# Fitting a minibinder to a YggL family protein

The binder covered a mixed surface on its target, a YggL family protein from Limnobacter: a β-sheet beside a helix, with exposed hydrophobic side chains, scattered acidic ones and tryptophans in the surrounding loops.

Target sequence: MYAPNKQRSRRLRKKLHIGEFQEMGFEFEAELEAPTELKVQESLVDAFLSEVVEPRSLTFGGWITGGFIASYGPGFVSEKDREAINEWLVRRPELKNIHVGSLVDAWYPPSRD

Starting minibinder, 84 residues: MRREELRRYLERIRSMPPDEALEFYREYEDEISEVVDEVAEELGIEEAARHFKRELRRGAAKNPKILHIAFYGLGRRIEKVLSQ

A model of the two together, with the target as the first chain:
């Protein structure tokens, strides 16, 4: 039986990315302004990656209509990163109803089940 | 049929500690890739599967965080398509 008050070691917290080793990310949602060919959507993803995600050393999973953003390497996404993602998305005439979420755990993101 | 198989892979990766998830992915990489391709073709989202694989090639071999983000994002895309 695991002791409920036992503090995990620093080594274990670092290995599991919990406690002081937690890393944060955020979700975003967007809608297509109109029916849009998948090739155009792919071009938006490519531009997203090259113009804001990669220059800020971020990683992105999902699609242009919604996904998860976190730091590529060790570290924290910043409020400036969230702002940059939001500003890029809202400037796309192909997209509408942009919503960039609050910071959540990047290693153990909330369940969608 | 293959969608249930993919969902089980997504659940297993999500439920594992980071290092174990990476080892599991390395062991089953070829099968996972095949299942992802088949599901993406069935759902008409081959471009999303391509992005998924690009992210994994970019860094998952040494960084389990990228593995988790890629699987989480793919799952989101699939759920969004199926909820239409």
């Amino acid at each position: 039986m695991y002791a409920p008050n036992k503090q995990r070691s620093r080594r274990l917290r670092k290995k599991l990315h919990i406690g002081e080793f937690q890393e944060m990310g955020f979700e975003f949602e967007a809608e297509l302004e109109a029916p849009t060919e998948l090739k155009v959507q792919e071009s938006l993803v490519d531009a997203f990656l090259s113009e804001v995600v990669e220059p800020r050393s971020l990683t992105f999973g999902g699609w242009i209509t919604g996904g998860f953003i976190a730091s590529y390497g060790p570290g924290f996404v910043s409020e400036k990163d969230r702002e940059a993602i939001n500003e890029w998305l809202v400037r796309r005439p192909e997209l509408k109803n942009i919503h960039v979420g609050s910071l959540v755990d990047a290693w153990y993101p909330p369940s969608r089940d | 049929m293959r969608r249930e198989e993919l969902r089980r892979y997504l659940e297993r990766i999500r439920s594992m500690p980071p290092d174990e998830a990476l080892e599991f992915y390395r062991e089953y990489e070829d099968e996972i890739s095949e299942v992802v391709d088949e599901v993406a073709e069935e759902l008409g989202i081959e471009e999303a599967a391509r992005h998924f694989k690009r992210e994994l090639r970019r860094g998952a071999a040494k960084n389990p965080k990228i593995l988790h983000i890629a699987f989480y994002g793919l799952g989101r895309r699939i759920e969004k398509v199926l909820s239409q």

Each mutant was made from the working design, the best so far, and replaced it only if it fared better. All structures and outcomes here were computed predictions, and none was checked by experiment.

## H51→F

H51, in the binder's third helix, lay against target V45, L49, F60 and W63 and hydrogen-bonded to the F60 backbone. With phenylalanine there, the modelled interface improved, and the change was kept. The new ring lost the hydrogen bond but retained the same neighbours, so this hydrophobic pocket probably valued a nonpolar ring above that bond.

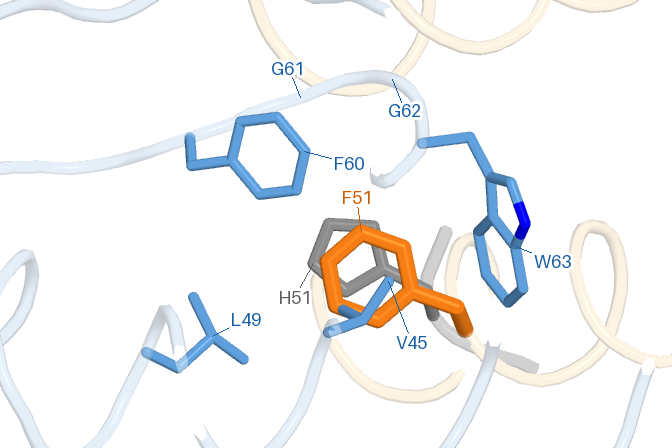
H51→F, with the old side chain gray, the new one orange and target residues, including V45, L49, F60 and W63, blue. These views use one predicted model apiece and draw its polar contacts as dashes; the discussion ignores those that don't recur across predictions.

## E47→G and R77→Q

Binder E47 touched target L38 and W63 and sat close to the similarly charged E42, while binder R77 leaned on W63. Changing them to glycine and glutamine improved the modelled interface greatly, and both joined the working design.

G47 only grazed the target. Q77 settled against target G62 and W63, hydrogen-bonding to T65 and the G66 backbone. Relief of charge repulsion and the new bonds could both have helped, but neither change was tested alone.

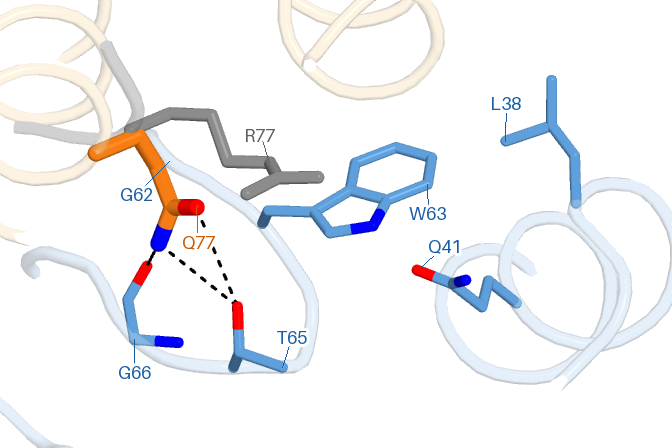
R77→Q with target G62, W63, T65 and G66.

## K65→I

Isoleucine replaced K65 in the binder's fourth helix. The lysine had formed a salt bridge with target E23, hydrogen-bonded to S71 and G73, and rested on W107. The modelled interface deteriorated sharply, and the binder could no longer be placed reliably. A short, uncharged side chain presumably could not replace those polar links.

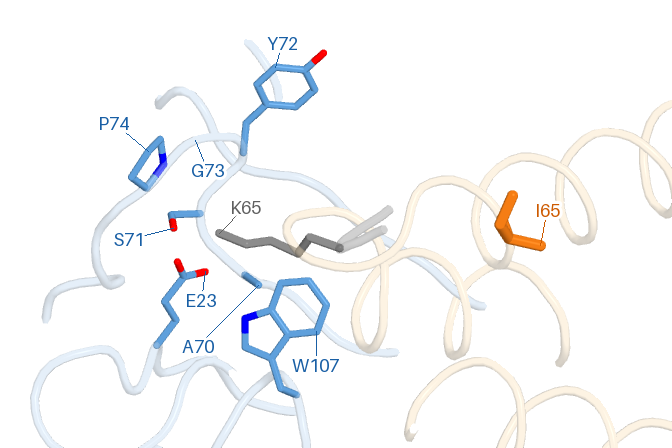
K65→I, laid onto the earlier design's pose, with target E23, S71, G73 and W107.

## P17→M

P17, a binder loop residue touching target L16, became methionine. The modelled interface held steady, so proline stayed. Methionine reached target K15 as well, but that extra contact apparently added little.

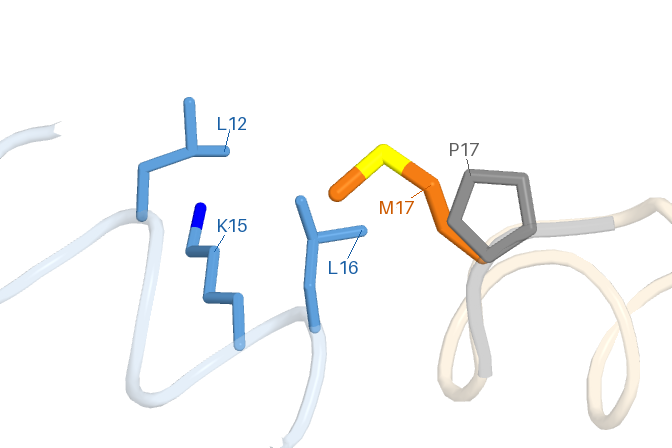
P17→M beside target L12, K15 and L16.

## F51→K and G73→Y

This mutant put lysine in place of the binder's pocket-filling F51, and tyrosine in place of its G73, which skimmed target G61 and G62. A large deterioration of the modelled interface followed, and both were dropped.

K51 hydrogen-bonded to the target's F60 backbone but lost L49 and G62. Y73 bonded to target E27 and pressed against G61, G67 and F68, while binder I69 lost its packing on F60 and A70. A charge in a greasy pocket, new bulk against the sheet, or both may have been responsible.

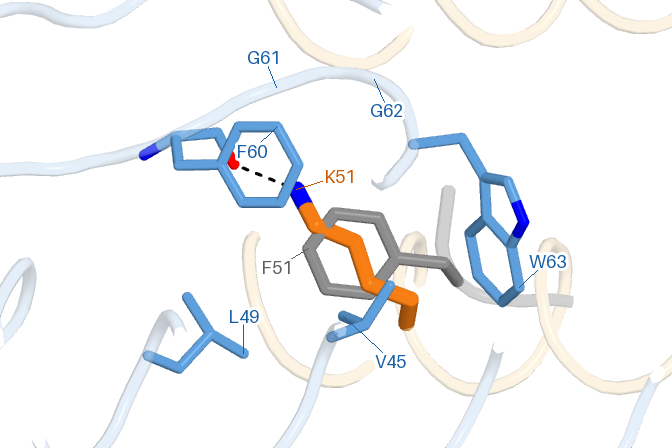
F51→K among target V45, L49, F60 and W63.

## K65→F

Binder K65, with its links to target E23, S71, G73 and W107, was next exchanged for phenylalanine. The modelled interface deteriorated severely, and lysine remained. No dependable binding arrangement emerged, suggesting that a ring could not make up for the lost polar bonds, even with a tryptophan nearby.

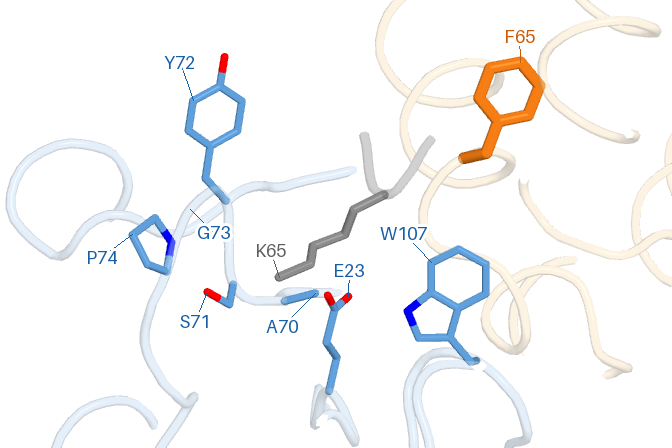
K65→F with target E23, S71, G73 and W107.

## K80→M

Near the binder's C-terminus, K80 paired with target E29 and hydrogen-bonded to the backbone of A30 and T65. Methionine left the modelled interface essentially unchanged and was not adopted. It simply lay against target T65, while binder H68 gained bonds to the backbone of target A106 and W107. The lysine's bonds may have been worth little, or been offset by these gains.

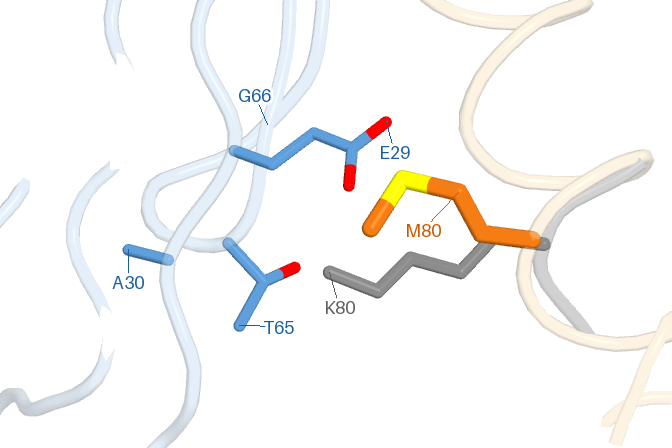
K80→M near target E29, A30 and T65.

## R50→M

Methionine was also tried at binder R50, the salt-bridge partner of target E42. The modelled interface came out much the same, and arginine stayed. M50 still touched E42, so the charge pairing seemed dispensable, as it often is where water competes for the charges.

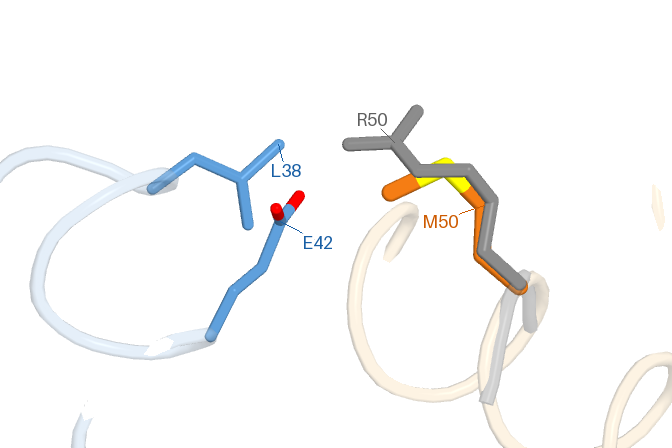
R50→M beside target L38 and E42.

## D19→K and P64→I

Binder D19, which brushed target K15, became lysine, and binder P64, which sat against target W107, became isoleucine. Together they made the modelled interface deteriorate badly, and neither was kept.

The binder shifted, leaving K19 just within reach of W107 and I64 without a stable contact. Binder Y72 lost its packing on target E27, and binder Q77 its bond to target T65. Losing a proline at the start of the fourth helix may have disturbed the fit, though the charge reversal could also have done so.

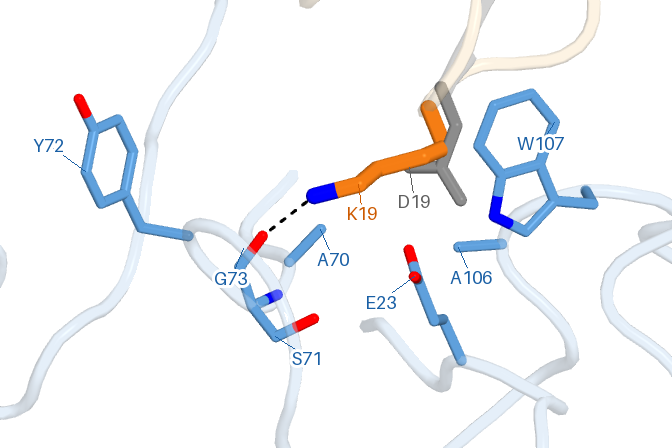
D19→K, with the old binder laid onto the new pose, and target E23, A106 and W107.

## R76→S

Binder R76 formed a salt bridge with target E27 but also lay against the positive R112. Shortening it to serine made no real difference to the modelled interface, and the change was set aside. S76 made only glancing contact with target G67. Losing an attraction and a repulsion together may have balanced out.

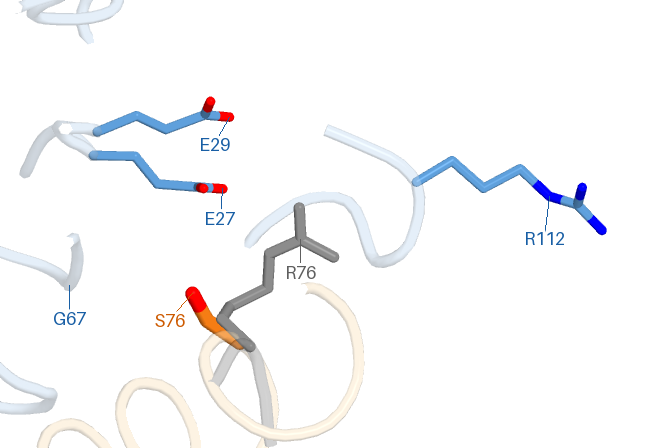
R76→S with target E27, G67 and R112.

## H68→K

H68, in the binder's fourth helix, rested on target W107. When it became lysine, the modelled interface improved, and this mutant became the working design.

K68 kept the packing and hydrogen-bonded to the W107 backbone. Binder R14 also engaged target P109 and S111, although binder K65 lost its bond to the side chain of target S71. Lysine's flexible reach probably helped secure the target's C-terminal loop.

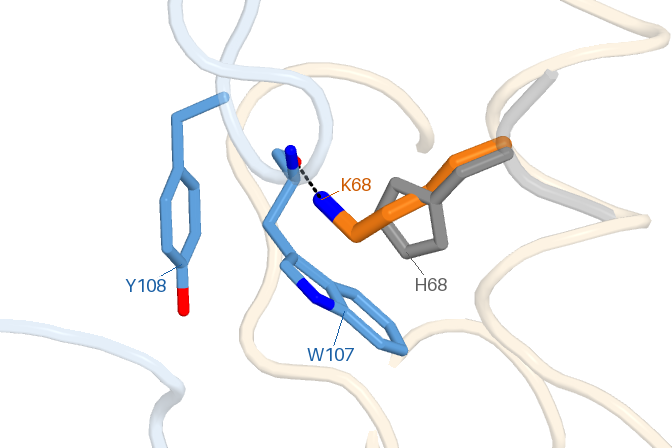
H68→K beside target W107 and Y108.

## A48→P and P64→A

Binder A48, against target W63, became proline, while binder P64, against target W107, became alanine. The modelled interface neither improved nor deteriorated appreciably, so the working design stood. Each new residue kept its tryptophan contact, suggesting that either compact side chain could serve.

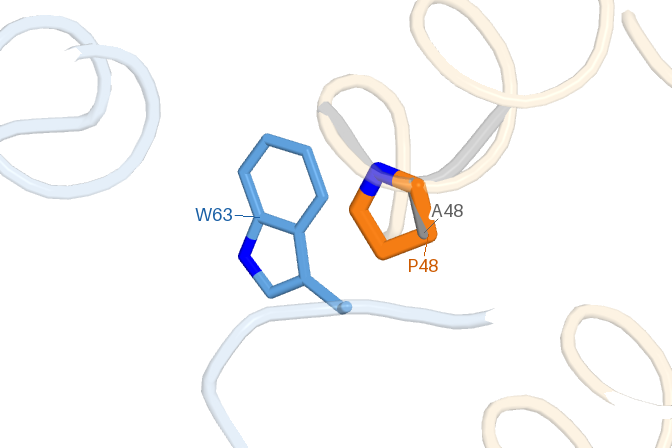
A48→P next to target W63.

## A48→P and I69→T

Here the proline at binder A48, beside target W63, came with threonine at binder I69, which lay on target F60, F68 and A70. Again the modelled interface was little changed, and neither was retained. P48 still met W63, T69 exchanged A70 for target T59, and binder K65 regained its bond to target S71. Threonine, branched like isoleucine, probably preserved enough of the fit.

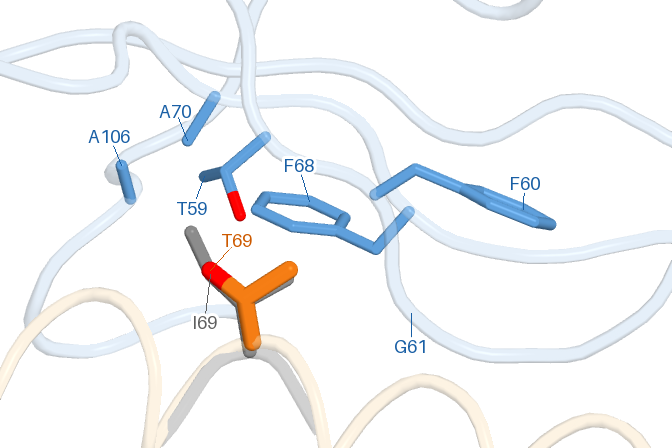
I69→T with target T59, F60, F68 and A70.

## K65→R and G73→A

Arginine replaced binder K65, the partner of target E23, S71, G73 and W107, and alanine replaced the binder's own G73, in light contact with target G61 and G62. The modelled interface deteriorated, and the pair was discarded.

R65 kept the salt bridge and W107 contact, but bonded to the backbone of target Y72 instead of S71 and G73. A73 pressed on target G61, and binder Q77 lost touch with target G62. Arginine's broader tip may have suited the loop poorly, or the added methyl may have crowded the sheet.

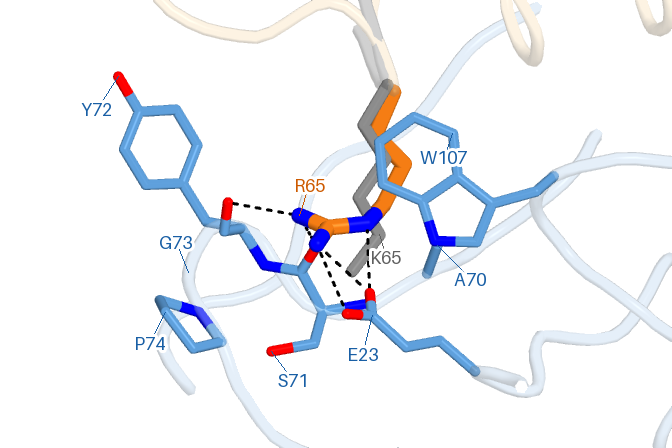
K65→R with target E23, S71, Y72, G73 and W107.

## I69→T

Threonine alone now replaced binder I69 over target F60, F68 and A70. The modelled interface stayed about level, and isoleucine remained. T69 touched target T59, F60 and F68, and binder K65 again bonded to target S71, so the site appeared to tolerate a smaller, more polar residue without help from P48.

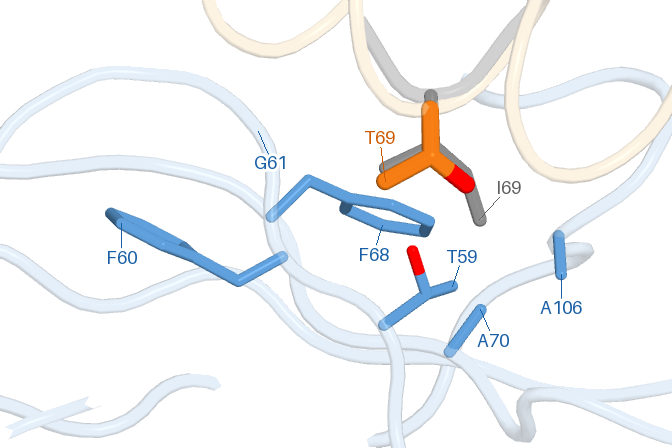
I69→T among target T59, F60, F68 and A70.

## R12→E and I69→T

R12, in the binder's first helix, had no lasting target contact. It became glutamate, alongside threonine at binder I69 over target F60, F68 and A70. The modelled interface scarcely moved, and neither change was kept. T69 made the same contacts as before, and E12 stayed clear of the target, which probably explained why its charge mattered little.

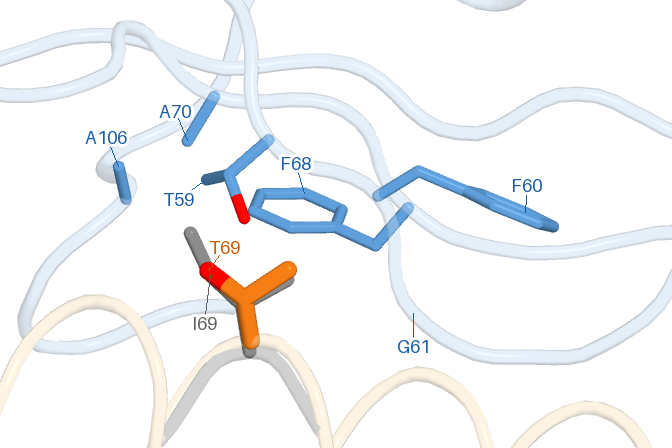
I69→T beside target T59, F60, F68 and A70.

## The final design

The best design overall carried E47→G, H51→F, H68→K and R77→Q, and its modelled interface was confidently predicted and greatly improved over the start.

Final sequence: MRREELRRYLERIRSMPPDEALEFYREYEDEISEVVDEVAEELGIEGAARFFKRELRRGAAKNPKILKIAFYGLGRQIEKVLSQ

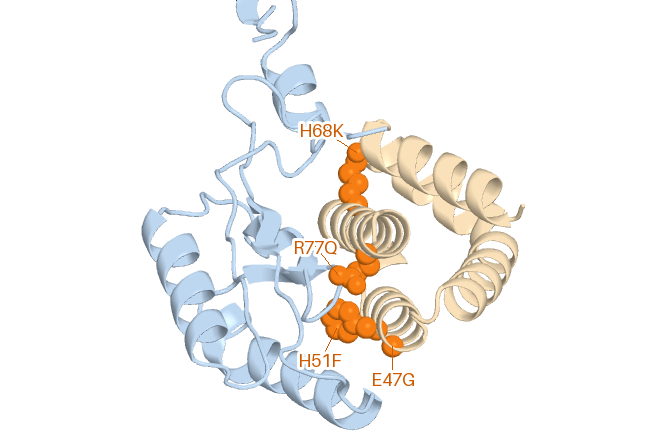
The final complex, with the target pale blue, the binder pale orange and side chains that differ from the start as orange spheres.

## What this target wants from a binder

The predictions favored a hydrophobic ring at binder position 51, in the pocket of target V45, L49, F60 and W63. They also favored lysine at 65, joining target E23 to the backbone of S71 and G73, and lysine at 68, holding target W107. Glycine at 47, near the target's acidic helix, and glutamine at 77, bonding to target T65 and G66, were favored as a pair.

Binder positions 17, 48 and 69 tolerated the alternatives tried, and the salt bridges at 50, 76 and 80 could each be given up singly.

The clearest thing to avoid was a hydrophobic residue at 65. The predictions also disfavored F51→K with G73→Y, D19→K with P64→I, and K65→R with G73→A. Although blame within those pairs remained unresolved, keeping glycine at binder 73 and a compact residue at 64 looked the safer choice.